The starting design was a nanobody that sat with all three CDR loops against the ribosome silencing factor of Parolsenella, on a surface rich in acidic residues.

Target sequence: MTQPMDVAREAALAADAKKATDIVALDVRGLSDVADAIVVCTAANSRLASSVVDEVEDRLRSRFGLSALSVTGENDGPWVLADFGDVLVHVFSPEGRDYYRIERLWGDAPAIDVAFED

Starting nanobody: QVQLQESGGGLVQPGGSLRLSCAASGRSFRSFNAGWFRQAPGKGREFVASIDYIGDITDYTDSVKGRFTISRDNAKNTMYLQMNNLKPEDTATYYCARAKKVSLTRGEEDYDHWGQGTQVTVSS

Every complex described here was modeled, and every binding outcome is a prediction drawn from those models. Numbering is sequential along each chain, with no antibody scheme applied.

In CDR1, Arg27 lay against the target's Ala115 and Phe116, while Arg30 touched Phe116 and formed a salt bridge with Asp16. The binder's Ser28 and Ser31 hydrogen-bonded to target Asp113 and the Ile23 backbone, respectively, and its Phe32 rested on Ala111 and Asp113. In CDR2, Tyr53 and Ile54 met target Asp22, and Asp56 lay near target Asp98 and Arg101. In CDR3, Arg98 paired with target Asp113, and residues 100 to 103 ran along a target loop, making backbone hydrogen bonds with its Gly107, Ala109 and Ala111.

The first mutant of the binder, Tyr53→Asn, was predicted to destabilize the complex greatly. The tyrosine had lain against the target's Asp22, Val24 and Glu103 and hydrogen-bonded to Arg97 and Glu103. The mutant could not be placed reliably, but asparagine was probably too short to supply both the ring's surface and its distant hydroxyl.

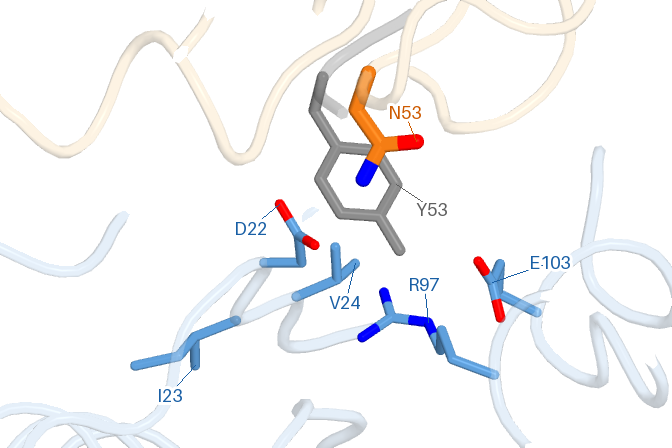
Tyr53→Asn, with the old side chain in gray, the new one in orange, and target residues including Asp22, Val24, Arg97 and Glu103 in blue. Here and below, any dashes link polar atoms that lie close in one sampled model; some don't hold up in repeat predictions, and the text doesn't count them.

Arg30→Tyr also brought a large predicted destabilization relative to the starting design. No dependable pose emerged. A tyrosine might still touch target Phe116, but a neutral ring cannot replace the salt bridge to Asp16, which suggested that charge mattered here.

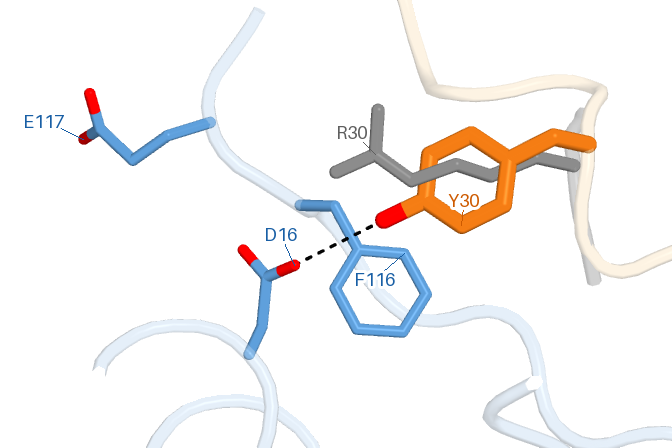
Arg30→Tyr beside target Asp16, Phe116 and Glu117.

Together, Ser28→Glu and Ser31→Phe were predicted to destabilize the complex severely. The serines had bonded to target Asp113 and the Ile23 backbone, and their replacements' positions were uncertain. Glutamate may have repelled Asp113, and phenylalanine has no hydroxyl to offer, so either could have been responsible.

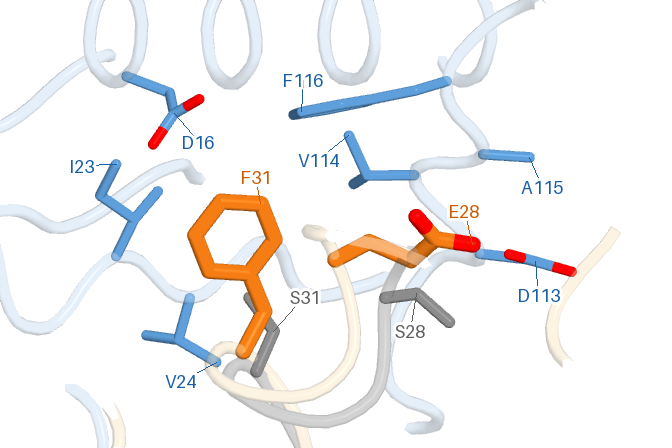
Ser28→Glu and Ser31→Phe near target Ile23, Val24, Asp113 and Phe116.

With Ser31→Asp and Asp56→Val, the prediction was again a much less stable complex. The mutant had no well-defined binding mode. Valine removed a charge close to target Asp98 but also gave up the salt bridge to Arg101, while aspartate at 31 brought a new negative charge toward an acidic surface.

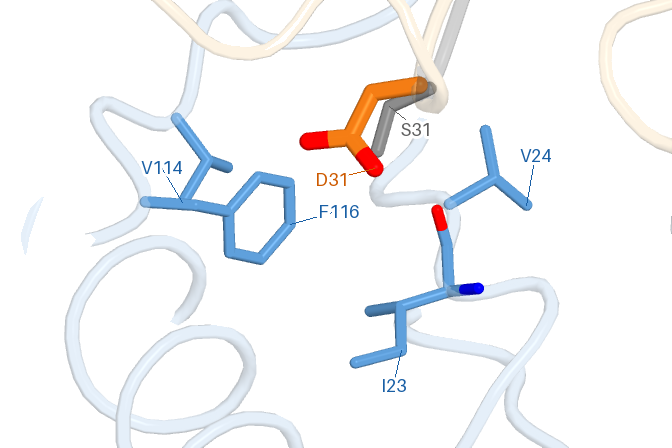
Ser31→Asp, laid onto the earlier design's pose, with target Ile23, Val24, Val114 and Phe116.

Arg30→Lys combined with Ile54→Arg was predicted to stabilize the complex, and this mutant became the current lead. Lys30 kept the contacts with target Asp16 and Phe116. Arg54 still leaned on target Asp22, as isoleucine had, and added salt bridges to Asp22 and Asp98. These plausibly outweighed its closeness to the positive target Arg97, although neither mutation was tested alone. Elsewhere, binder Val102 lost its packing against target Gly107.

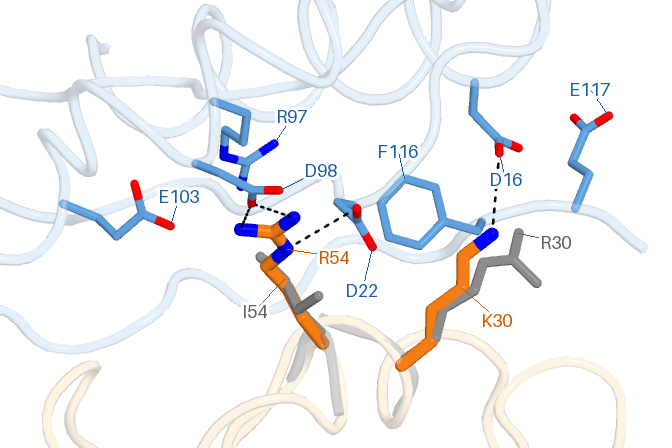
Arg30→Lys and Ile54→Arg with target Asp16, Asp22, Arg97, Asp98 and Phe116.

Val102→Ile gave a further predicted stabilization and was carried forward. Isoleucine kept valine's contacts with target Leu26 and Glu103 and the backbone bond to Ala109. It also regained packing against Gly107, while losing the backbone bond to that residue. The extra carbon probably filled this partly hydrophobic site better while preserving valine's β-branched shape.

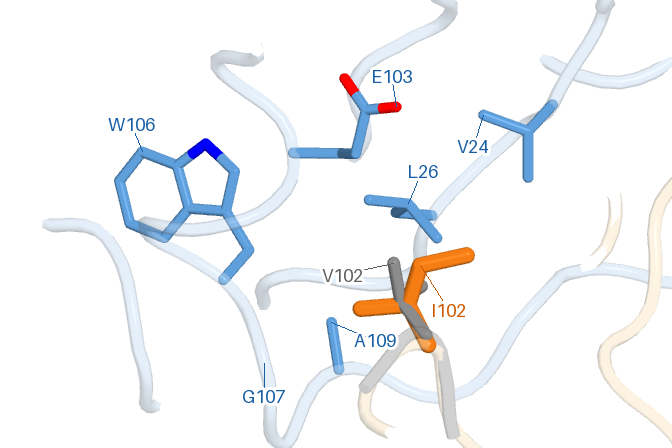
Val102→Ile among target Leu26, Glu103, Trp106, Gly107 and Ala109.

Adding Ser31→Phe and Tyr53→Asn to the current lead was predicted to be strongly destabilizing. Phe31 traded the hydrogen bond to the target's Ile23 backbone for packing against Asp22, Ile23 and Phe116. Asn53 bonded to target Asp22 but no longer reached Val24, Arg97 or Glu103. The binder's Ser28 and Lys30 also lost their contacts, suggesting that CDR1 had shifted.

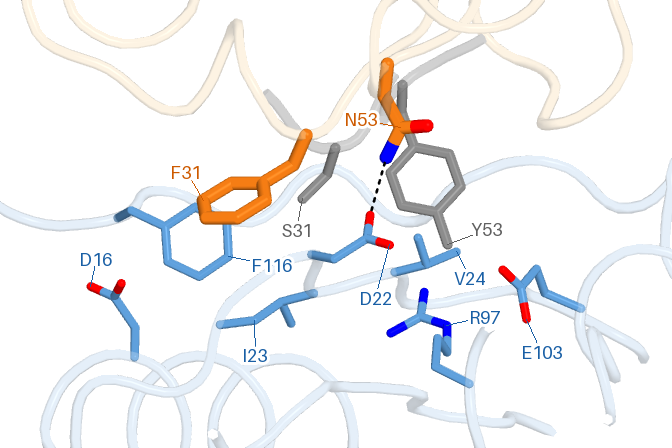
Ser31→Phe and Tyr53→Asn with target Asp22, Ile23, Arg97, Glu103 and Phe116.

Phe29→Leu and the reversion Lys30→Arg were predicted to stabilize the complex, and both joined the current lead. Neither residue at 29 touched the target consistently, and Arg30 made the same contacts as lysine. Nearby, binder Arg27 left target Phe116 and Asp118 to lie against Ala115 and Asp113, forming a salt bridge with the latter, while binder Ser28 lost its bond to Asp113. A rearranged loop may explain the gain, but neither mutation could be credited alone.

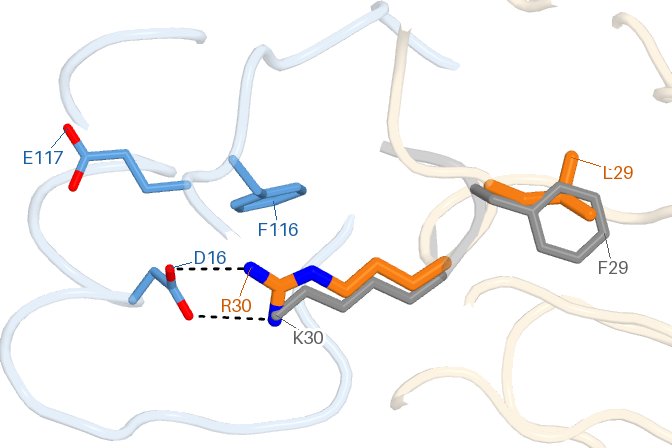
Phe29→Leu and Lys30→Arg, shown with target Asp16, Phe116 and Glu117.

A large predicted destabilization followed from Phe32→Thr with Ile102→Val. Threonine did not maintain the ring's contacts with target Ala111 and Asp113, and binder Ser31 lost its hold on target Ile23 and Val24, touching Phe116 instead. Val102 kept the same partners as isoleucine. The contacts therefore pointed to position 32, though valine had already proved less favorable at 102.

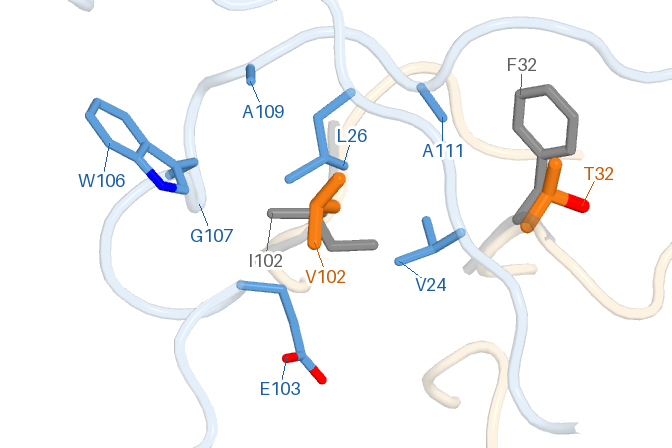
Phe32→Thr and Ile102→Val with target Leu26, Glu103, Gly107 and Ala111.

On its own, Ile102→Asp was predicted to destabilize the complex sharply. No trustworthy placement was found. The mutation removed the hydrophobic side chain that met target Leu26 and would have put a carboxylate next to Glu103, likely incurring both desolvation and repulsion.

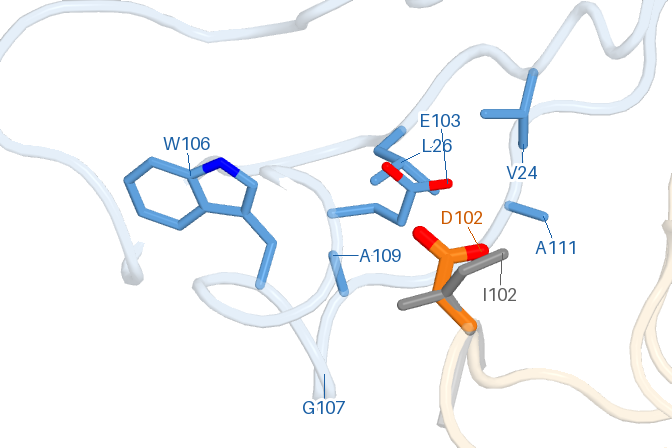
Ile102→Asp, laid onto the earlier design's pose, among target Leu26, Glu103, Gly107 and Ala109.

The charge reversal Arg98→Glu left the modeled complex less stable than that of the current lead. Arginine's salt bridge to target Asp113 disappeared, and glutamate found no lasting partner, as might be expected of an acid facing another acid. Binder Arg27 also lost contact with target Ala115.

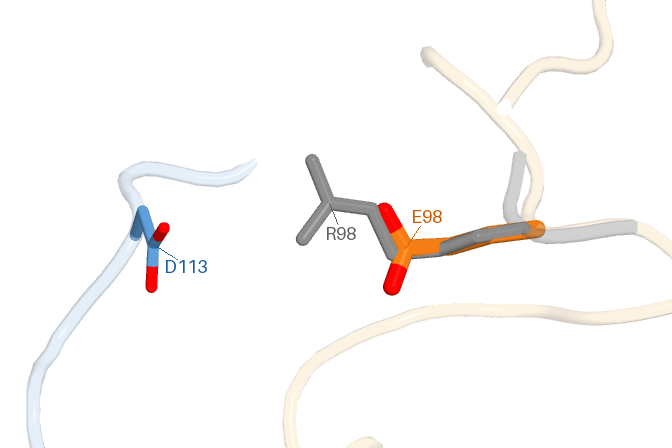
Arg98→Glu beside target Asp113.

Lys100→Leu with Ile102→Leu was predicted to destabilize the complex. Leu100 retained the backbone bond to target Ala111. Leu102 still met target Leu26, Glu103 and Ala109 but exchanged packing against Gly107 for a backbone bond, and binder Lys101 lost its salt bridge to target Asp108. The cost could have come from the reduced positive charge, leucine's different branching at 102, or both.

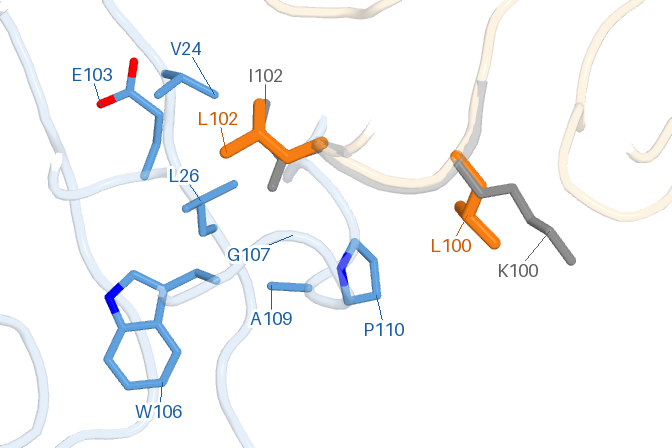
Lys100→Leu and Ile102→Leu near target Leu26, Glu103, Gly107, Ala109 and Pro110.

For Arg27→Asn with Tyr53→Thr, the prediction was a heavily destabilized complex. Asn27 stayed against target Asp113, with a hydrogen bond replacing the salt bridge, but no longer touched Ala115. Thr53 kept only the contact with target Val24, which binder Ser31 ceased to touch. The result was consistent with a need for tyrosine's reach, although Asn27 may have contributed.

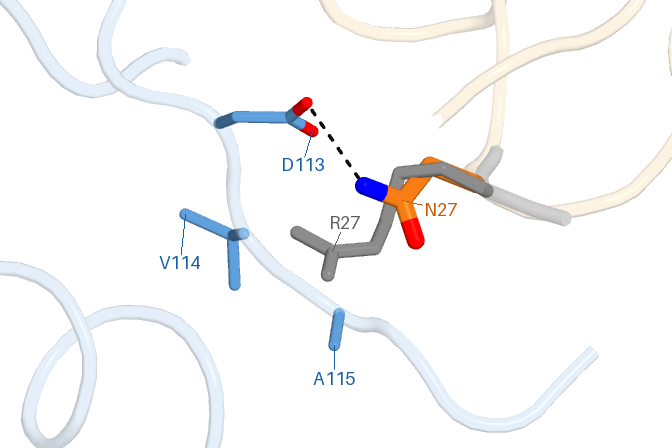
Arg27→Asn beside target Asp113, Val114 and Ala115.

Lys101→Tyr left predicted stability essentially unchanged, and the current lead kept its lysine. Tyrosine gave up the salt bridge to target Asp108 but stayed against that residue and also touched Pro110. The added ring contact may have offset the lost charge pair.

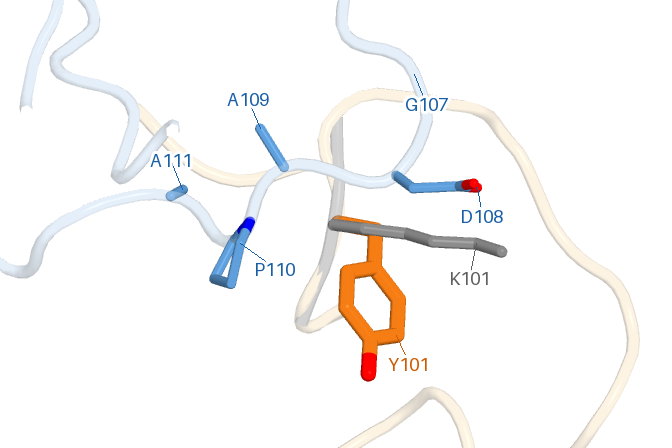
Lys101→Tyr along the target loop from Gly107 to Ala111.

Arg54→Asp with Ile102→Pro was predicted to destabilize the complex greatly. The pose was too uncertain to assign contacts. Aspartate would face the target's Asp22 and Asp98, formerly arginine's partners, while proline lacks an amide hydrogen and could distort the backbone pairing with target Ala109. Their effects could not be separated.

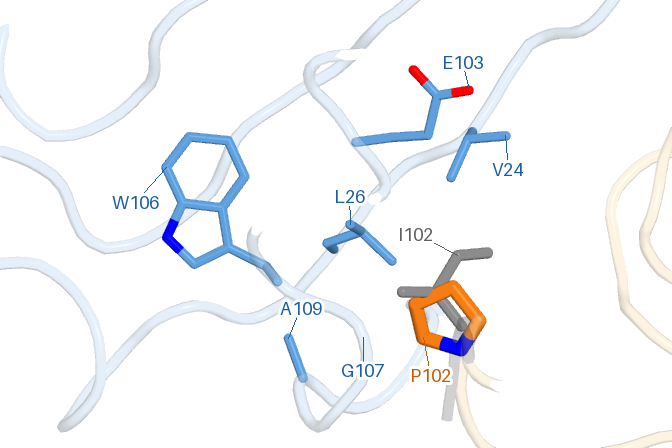
Ile102→Pro among target Leu26, Glu103, Trp106, Gly107 and Ala109.

The best design overall carried Phe29→Leu, Ile54→Arg and Val102→Ile, with arginine restored at position 30. Its interface was modeled with confidence, and its complex was predicted to be far more stable than the starting one.

Final nanobody: QVQLQESGGGLVQPGGSLRLSCAASGRSLRSFNAGWFRQAPGKGREFVASIDYRGDITDYTDSVKGRFTISRDNAKNTMYLQMNNLKPEDTATYYCARAKKISLTRGEEDYDHWGQGTQVTVSS

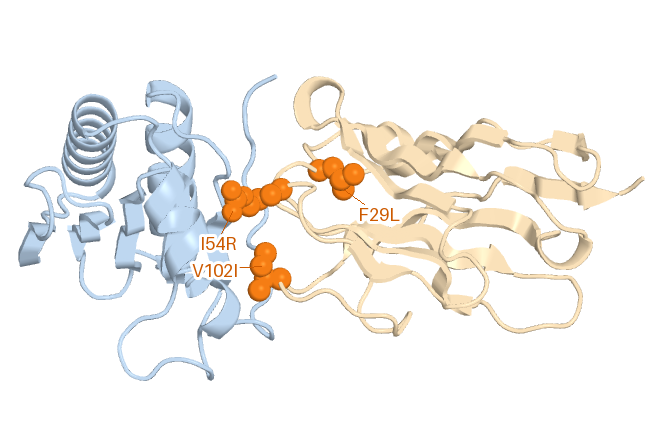
The whole final complex, with the target in pale blue, the binder in pale orange, and the side chains that differ from the start as orange spheres.

Taken together, the predictions favored a binder that met the target's acids with positive side chains: Arg54 against Asp22 and Asp98, arginine or lysine at 30 against Asp16, and Arg27 and Arg98 against Asp113. They also favored a tyrosine at binder position 53, able both to cover target Val24 and to bond with Arg97 and Glu103, and an isoleucine at 102 against target Leu26, with the CDR3 backbone paired to the adjoining target loop. The binder's small, polar Ser31, aromatic Phe32 and noncontacting Leu29 appeared worth keeping, although they, like positions 27 and 54, were changed only alongside other mutations. Position 101 accepted either lysine or tyrosine.

The predictions disfavored shrinking binder residue 53, replacing the charge at 30 with a ring, and placing acids at 98 or 102. Combinations that put acids at 28, 31 or 54, bulk at 31, a small residue at 32, or leucine or proline at 102 also fared poorly. Every mutant that added an acidic side chain to this interface was predicted to destabilize the complex.